Minibinder mutations against a cyanobacterial ComEA family protein

The starting design was a 63-residue helical minibinder, modelled against a ComEA family DNA-binding protein from Cyanophyceae. All structures and binding effects described here were computed, not measured.

Target sequence: MALAAQLGLTIDVNQATVDDWLRLPGISIRQAQRLERLRQSGVQFYCLEDLAAALGMTPVQLRPLAPVLAFCHYDRDSPITSLPLSLNQATSQQLCTIPGMPLELARAIVWDRLRRGNYRDLADLQVRLQLPPDTIQQLMYYLQP

Starting design: MKSKKRQEVLKELAKSADPKSRRALSKIRKMKTADEIFRAFLRSRNRSIRFYLRVAFFVAKND

In silico complex, binder last:
């Protein structure tokens, strides 16, 4: 799979058809049809773990396919391929890679984490920083506890 | 009120899920509003459960 990715062979997981999925080793027609049905229902996949959950597999089982998978997001007119950032380990520089993330908010997240300790979950983040609902809803796609 | 589309999507996910995930999906299907689903997402720490909640929230919001 690494060589295929180097040659520009990628599968956009959020636009892939059954035929696209069937080009991959280890993907059954039943699995491909499930992924297409979920996509047609409006489901988007943001990382390898999302695919694993959708397929009933572990991320380890899917890791060999990762080099040819692209996680493009079309809900904001800006396709993005990124892994969710750890709420408790991300630097302010990494947080600034989140679309629309203000530098001051990224710094506040890290500062409060250093001052008051790790966040328990995203609800804890929202309460401690008094984040508006629209803000935390946007972050839900890019952060993990 | 629970949408028919949301129930169909969550049932599809449950077909391949392990027993723990099926219990989580059953609980999510009982949630009544997008806000309830979103609040559950914010408090969840499990990756698969967070995925299921995100899917349910998306469908509930766009229903």
């Amino acid at each position: 799979m690494a060589l295929a990715a180097q040659l520009g062979l990628t599968i956009d997981v959020n636009q892939a058809t059954v035929d696209d999925w069937l080009r991959l080793p280890g993907i059954s027609i039943r699995q491909a049809q499930r992924l297409e049905r979920l996509r047609q229902s409006g489901v988007q996949f943001y990382c390898l773990e999302d695919l694993a959950a959708a397929l009933g597999m572990t991320p380890v089982q899917l890791r060999p396919l990762a080099p040819v998978l692209a996680f493009c997001h079309y809900d904001r007119d800006s396709p993005i391929t990124s892994l969710p950032l750890s709420l408790n380990q991300a630097t302010s520089q990494q947080l600034c890679t989140i679309p629309g993330m203000p530098l001051e908010l990224a710094r506040a997240i890290v500062w409060d984490r250093l001052r008051r300790g790790n966040y328990r979950d995203l609800a804890d983040l929202q309460v401690r920083l008094q984040l508006p609902p629209d803000t935390i809803q946007q972050l839900m796609y890019y952060l993990q506890p | 009120m629970k949408s028919k589309k949301r129930q169909e999507v969550l049932k599809e996910l449950a077909k391949s899920a392990d027993p723990k995930s099926r219990r989580a999906l059953s609980k999510i299907r009982k949630m009544k509003t997008a806000d309830e689903i979103f609040r559950a997402f914010l408090r969840s720490r499990n990756r698969s459960i967070r995925f299921y909640l995100r899917v349910a929230f998306f469908v509930a919001k766009n229903d």

The binder's first helix lay along target Arg34, Arg37, Leu38 and Ser41. Its third helix met a largely nonpolar surface around target Leu122, Ile136 and Met140. Its fourth reached from target Val43 and Ala54 across to Met140 and the C-terminus. Each candidate was made from the incumbent, the best design at that point, and compared with it. All mutations were in the binder.

1. Phe51Leu + Phe58Trp. Phe51 rested against target Val43, Phe45, Asp50, Ala53 and Ala54, and Phe58 against target Gly42. The candidate ranked far lower and was dropped. Trp58 still met the glycine, but Leu51 no longer reached target Val43 or Phe45. The smaller side chain probably underfilled this hydrophobic site, although the tryptophan may have contributed.

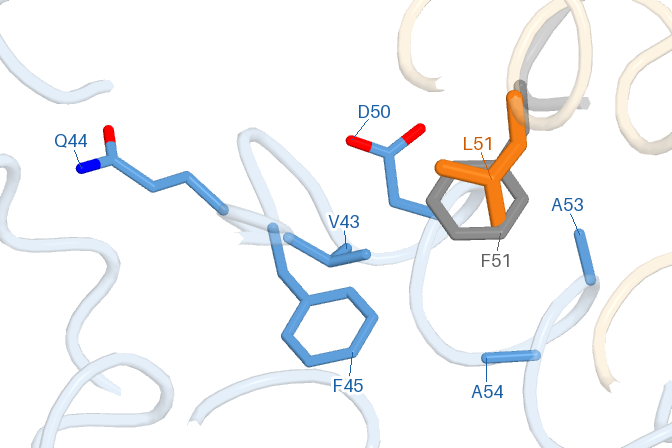
Phe51Leu near target Val43, Phe45, Asp50, Ala53 and Ala54, with the old side chain gray, the new one orange and target residues blue. These views use one predicted model apiece and draw its polar contacts as dashes; the text counts only contacts that most of the models share.

2. Ser16Ala + Arg47Pro. Ser16 hydrogen-bonded to target Arg34, while Arg47 lay against target Glu49 and hydrogen-bonded to Gln144. The pair was predicted to be helpful and became the incumbent. Both bonds disappeared, but Ala16 and Pro47 stayed in contact with target Arg34 and Glu49, respectively. Proline often suits the start of a helix and may have steadied the fourth, though neither mutation was tested alone.

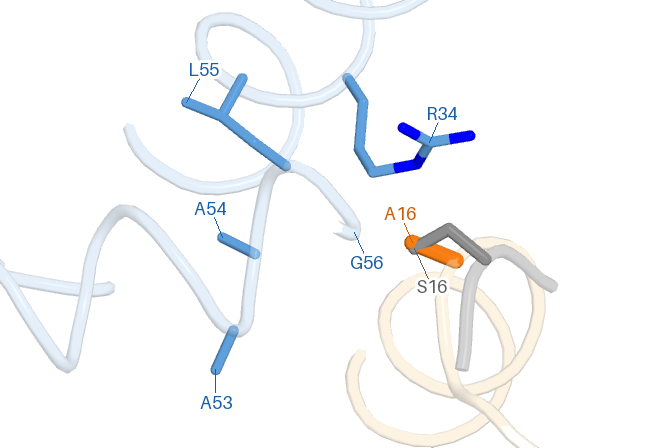
Ser16Ala beside target Arg34, Ala54, Leu55 and Gly56.

3. Leu13Ala + Phe51His. Leu13 touched target Leu38 and Ala54, next to the surface covered by binder Phe51. The calculation strongly disfavored this candidate, and the incumbent stayed. No reliable binding arrangement emerged. Shortening one hydrophobic side chain and making the other polar plausibly weakened the same patch from both sides.

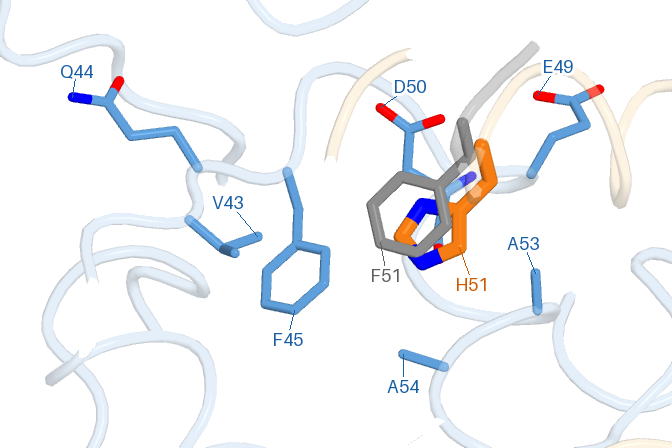
Phe51His among target Val43, Phe45, Asp50, Ala53 and Ala54.

4. Ala16Pro + Phe58His. Ala16 contacted target Arg34, and Phe58 target Gly42. The ranking was essentially unchanged, so neither mutation was kept. His58 hydrogen-bonded to the glycine's backbone, while Pro16 found no stable partner and binder Glu12 lost its salt bridge to target Arg34. Gains and losses may have cancelled.

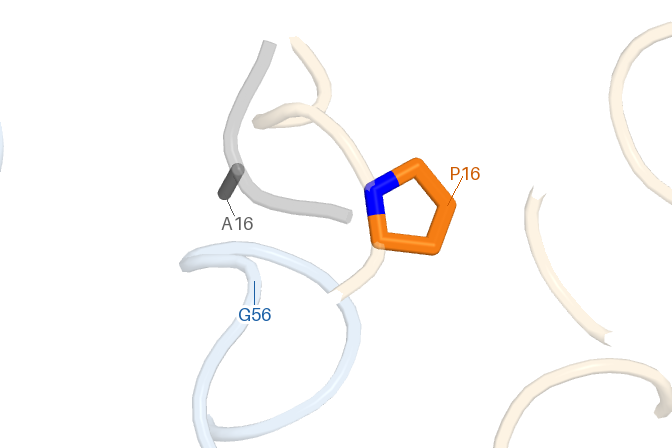
Ala16Pro near target Gly56, with the old binder laid onto the new pose.

5. Ala16Pro + Asp18Asn + Ser44Thr + Ser48Ala. Ala16 met target Arg34, Asp18 had no consistent partner, and Ser44 and Ser48 grazed target Pro145 and Ala53, respectively. Predicted affinity increased, and all four mutations were carried forward. Pro16 now nestled against target Arg34, Leu55 and Gly56, while contacts at the other three positions were unchanged. That broader fit may have helped, but proline had not shown it in candidate 4, so the accompanying mutations could have mattered.

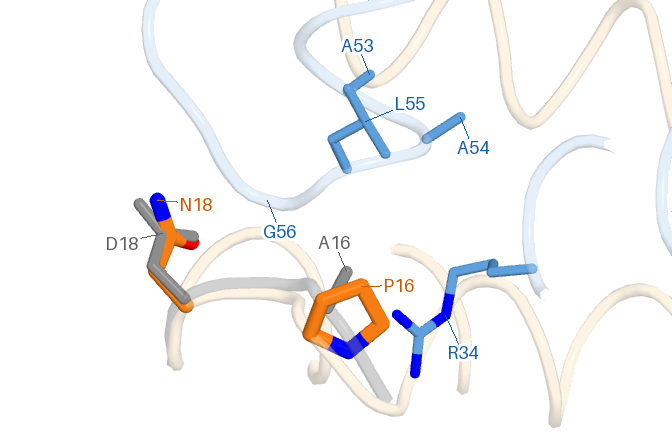
Ala16Pro and Asp18Asn, with target Arg34, Ala54, Leu55 and Gly56.

6. Phe51Leu + Phe58His. Phe51 covered the target patch from Val43 to Ala54, and Phe58 leaned on target Gly42. The result was far inferior by the score and was discarded. The binder could not be placed with confidence. Since His58 had been tolerated in candidate 4, losing the ring at binder position 51 was the likelier cause.

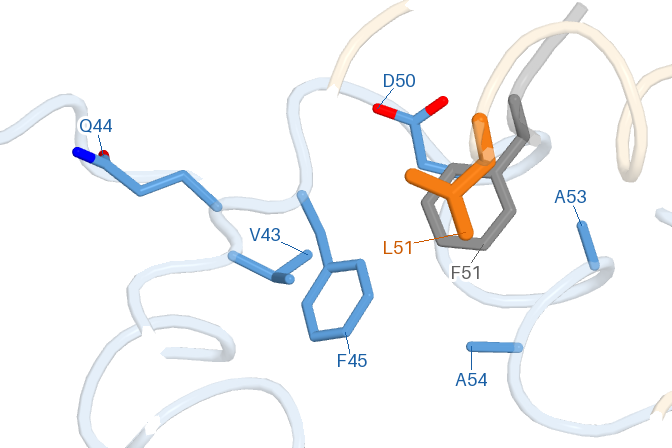
Phe51Leu with target Val43, Phe45, Asp50, Ala53 and Ala54.

7. Lys5Pro + Pro47Arg + Arg50Lys + Arg54Leu. Lys5, Arg50 and Arg54 hydrogen-bonded to the backbones of target Ser41, Leu143 and Gln44, respectively. Arg54 also formed a salt bridge with target Asp50, and Pro47 touched target Glu49. This set ranked much lower and was rejected. Its placement was uncertain. Leucine could not reproduce the arginine's polar bonds, and proline may have disturbed the first helix, but the effects could not be separated.

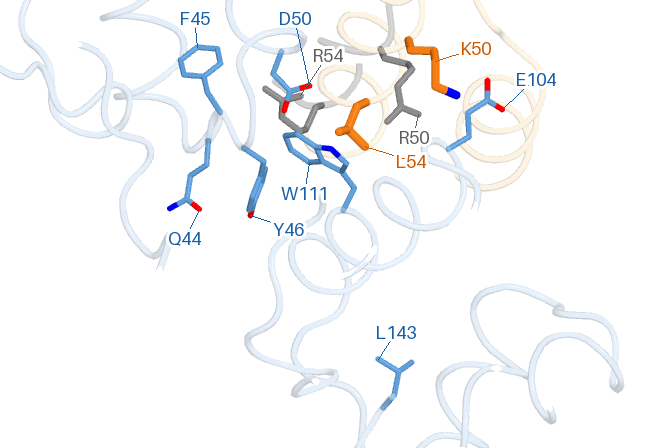
Arg54Leu and Arg50Lys near target Gln44, Tyr46, Asp50 and Leu143.

8. Leu42Pro + Ala48Glu. Leu42 made backbone-to-backbone hydrogen bonds with target Leu122 and Ala123 and fitted against them and Ile136. Ala48 only brushed target Ala53. Predicted affinity fell sharply, leaving the incumbent in place. The binder shifted, with Pro42 meeting target Tyr141 instead and Glu48 lying against target Ala53. Proline lacks an amide hydrogen and restricts the backbone, so it may have distorted the third helix where it docked.

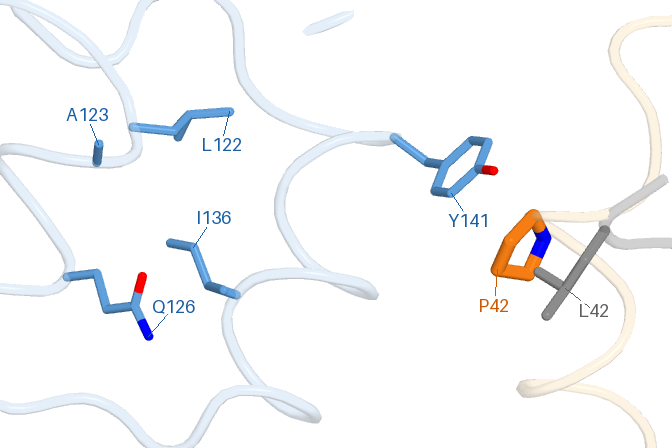
Leu42Pro with target Leu122, Ala123, Ile136 and Tyr141.

9. Ala48Gly + Phe51Leu. Ala48 skimmed target Ala53, beside the site filled by binder Phe51. The combination was predicted to be very harmful and was not retained. No dependable complex was modelled. Glycine may have loosened the helix, but Leu51 had now accompanied a large drop with three different partner mutations, making it the main suspect.

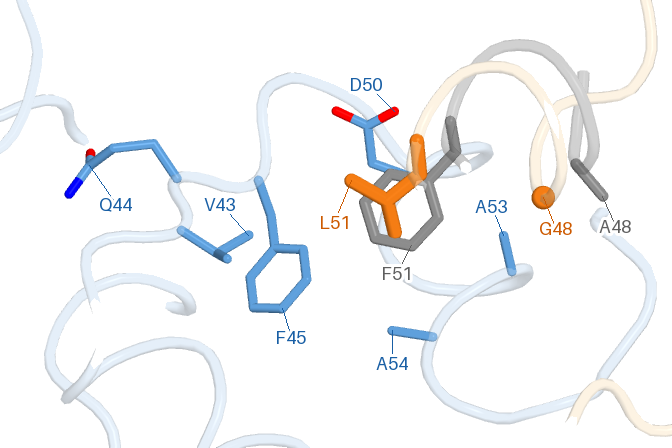
Phe51Leu and Ala48Gly near target Val43, Phe45, Ala53 and Ala54.

10. Lys15Trp + Thr44Val. Lys15 and Thr44 made only glancing contact with target Arg34 and Pro145, respectively. The incumbent held, as the candidate ranked lower. Trp15 settled against target Arg34, and Val44 remained marginal. These contacts did not explain the decline.

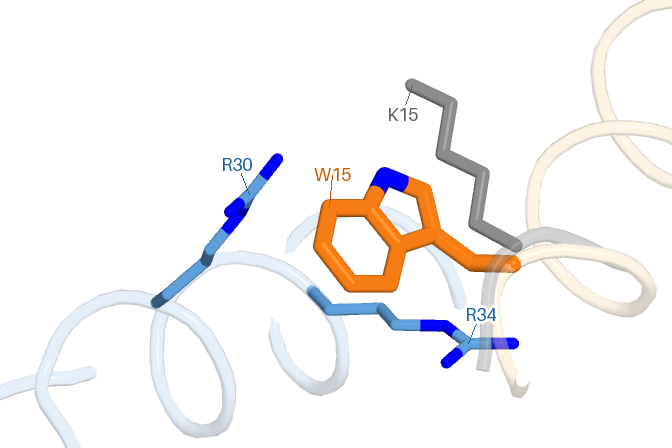
Lys15Trp beside target Arg30 and Arg34.

11. Leu13Trp + Phe58Glu. Leu13 sat against target Leu38 and Ala54, and Phe58 against target Gly42. The calculation disfavored the pair, which was set aside. Glu58 hydrogen-bonded to target Tyr141, but Trp13 reached only target Leu38, and binder Glu12 lost its salt bridge to target Arg34. The bulky indole may have nudged the first helix out of position.

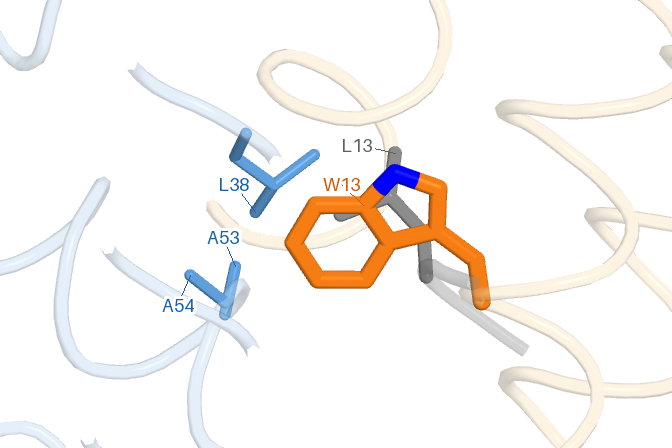
Leu13Trp with target Leu38, Ala53 and Ala54.

12. Leu42Arg + Val55Ala. Leu42 was seated against target Leu122, Ala123 and Ile136, and Val55 touched target Val43. This candidate was markedly inferior by the score and went no further. Ala55 kept its contact, whereas Arg42 made no lasting one, losing the backbone bonds too. A long, charged side chain probably suited this nonpolar site poorly.

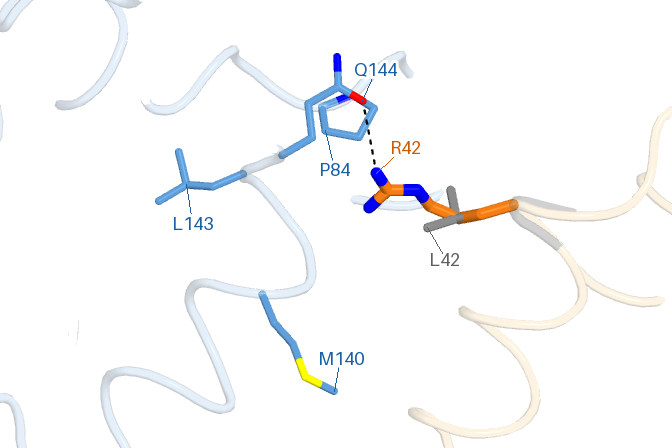
Leu42Arg with target Met140, Leu143 and Gln144, the old binder laid onto the new pose.

13. Pro16Lys + Phe38Leu. Pro16 contacted target Arg34, Leu55 and Gly56, while Phe38 spanned target Ile136, Gln137 and Met140. Predicted affinity decreased, and both original residues stayed. Lys16 retained only target Arg34, a like-charged neighbor, and Leu38 of the binder fell short of target Ile136. Either loss of coverage could have been responsible.

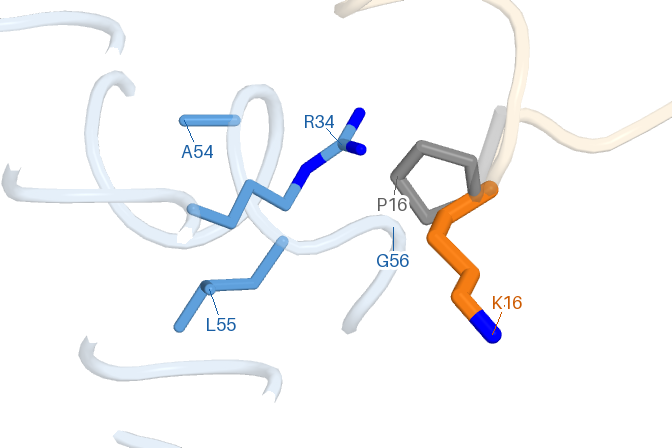
Pro16Lys near target Arg34, Leu55 and Gly56.

14. Arg45Leu + Phe51Tyr. Arg45 hydrogen-bonded to the backbone of target Arg120 and touched Pro145, while Phe51 occupied the patch that included target Val43. The pair ranked lower and was not adopted. Leu45 met target Asp121 and Pro145 without the bond. Tyr51 lost target Val43, and binder Arg54 lost its bond to target Gln44. The decline was milder than in candidates with leucine or histidine at position 51, suggesting that tyrosine's ring partly substituted for phenylalanine's.

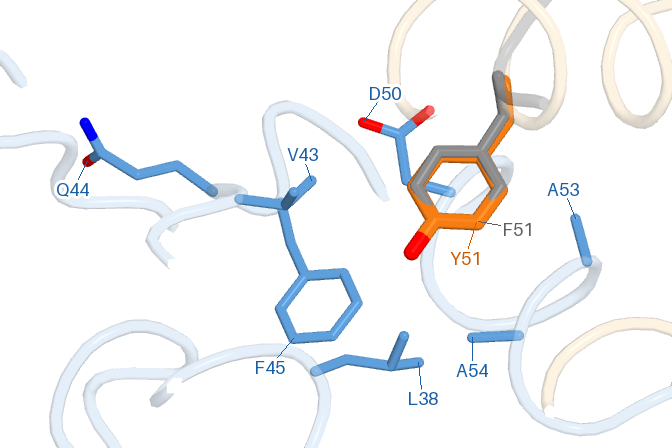
Phe51Tyr among target Val43, Gln44, Phe45, Asp50 and Ala54.

15. Lys2Leu + Arg6Phe + Leu25Ile + Tyr52Phe. Of these, only Tyr52 had a regular partner, target Ala53. The set was predicted to be harmless but offered no gain, so the incumbent remained. Phe52 kept the contact, suggesting that the hydroxyl was dispensable, and the other three stayed off the interface. Some first-helix contacts lapsed without an evident net cost.

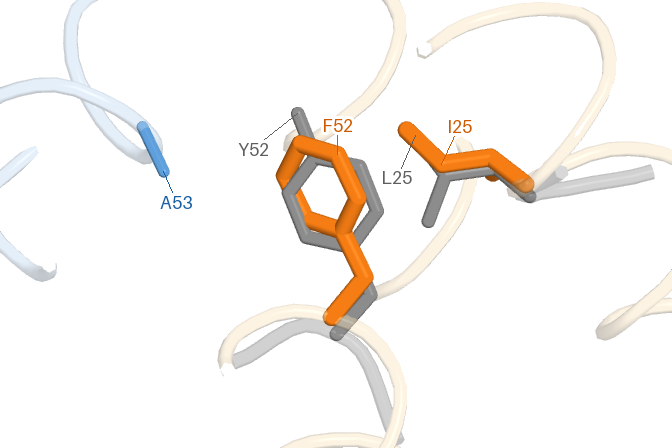
Tyr52Phe and Leu25Ile, with target Ala53.

16. Val9Ala + Phe57Leu. Val9 lightly touched target Leu38, Ser41 and Val43, and Phe57 lay across target Gln137 and Met140. The mutations were strongly disfavored by the calculation and were dropped. Ala9 no longer reached target Val43, Leu57 kept only target Met140, and binder Lys5 lost hold of target Ser41. Trimming both side chains likely loosened the fit in separate places.

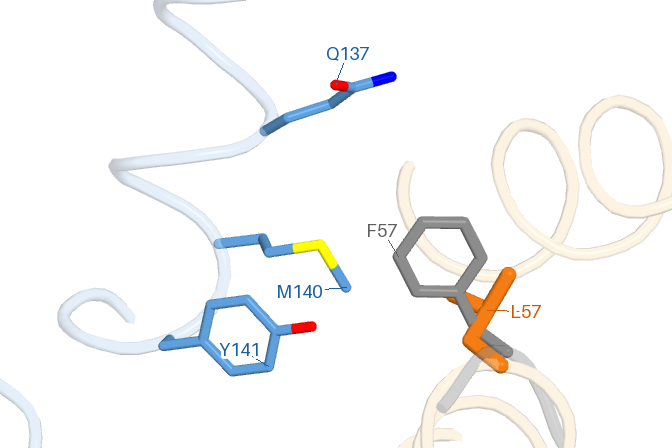
Phe57Leu beside target Gln137, Met140 and Tyr141.

17. Arg45Trp + Val55Arg. Arg45 bonded to the backbone of target Arg120, and Val55 rested on target Val43. The candidate ranked far below the incumbent, which stayed. The model gave no trustworthy arrangement. Tryptophan probably could not replace the arginine's bond, and Arg55 would have brought bulk and charge to a nonpolar contact.

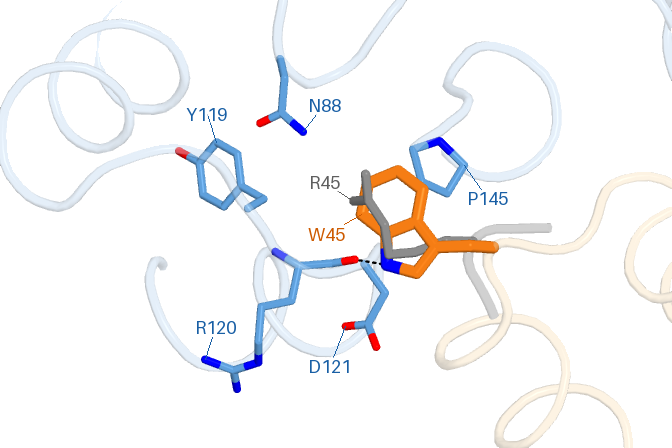
Arg45Trp near target Arg120, Asp121 and Pro145.

18. Arg6Phe + Phe58His. Arg6 had no persistent target contact, and Phe58 lay against target Gly42. The pair was superior by the score and became the incumbent. Phe6 remained off the interface, His58 just grazed target Tyr141, and binder Leu13 lost target Ala54. The contacts did not account for the gain, and each mutation had earlier appeared in a neutral combination.

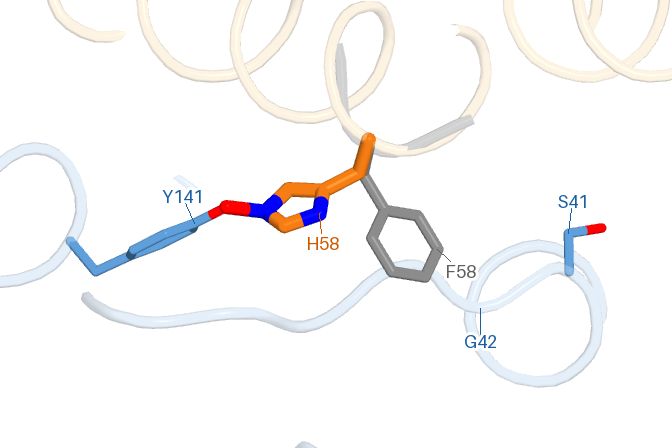
Phe58His with target Ser41, Gly42 and Tyr141.

Candidate 18 was the best design overall, ranking far above the start with a confidently predicted interface. It carried Arg6Phe + Ser16Pro + Asp18Asn + Ser44Thr + Arg47Pro + Ser48Ala + Phe58His.

Final design: MKSKKFQEVLKELAKPANPKSRRALSKIRKMKTADEIFRAFLRTRNPAIRFYLRVAFHVAKND

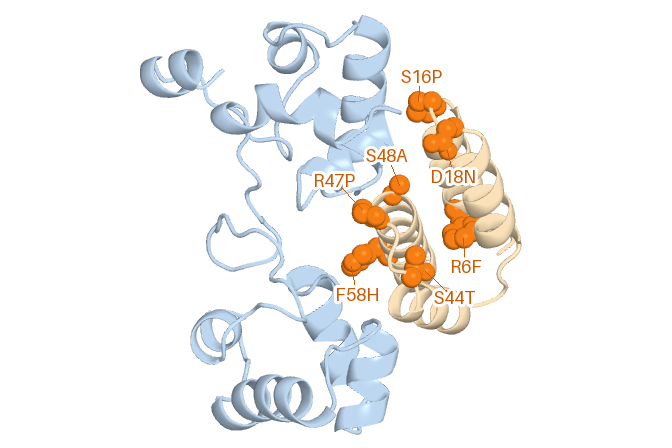
The final complex, with the target pale blue, the binder pale orange and side chains that differ from the start as orange spheres.

The predictions favored keeping two hydrophobic target surfaces well covered, although mutations always came in groups and individual roles remained inferences. At target Val43, Phe45, Ala53 and Ala54, the best-supported preference was phenylalanine at binder position 51, flanked by aliphatic Leu13 and Val55. Around target Leu122, Ile136 and Met140, the calculation favored Leu42 with its backbone bonds and the rings of Phe38 and Phe57, alongside the untested Phe41.

The favored designs also kept their polar anchors: binder Glu12 paired with target Arg34 and Arg37, binder Arg54 with target Asp50, and binder Lys5, Arg45 and Arg50 with the target backbone. Gains came at the margins, in combinations that included proline at binder positions 16 and 47 and histidine at 58. The predictions argued against shrinking the central hydrophobic side chains, putting charge at binder positions 42 or 55, proline at 42 or tryptophan at 13, and trading the anchoring arginines for nonpolar residues.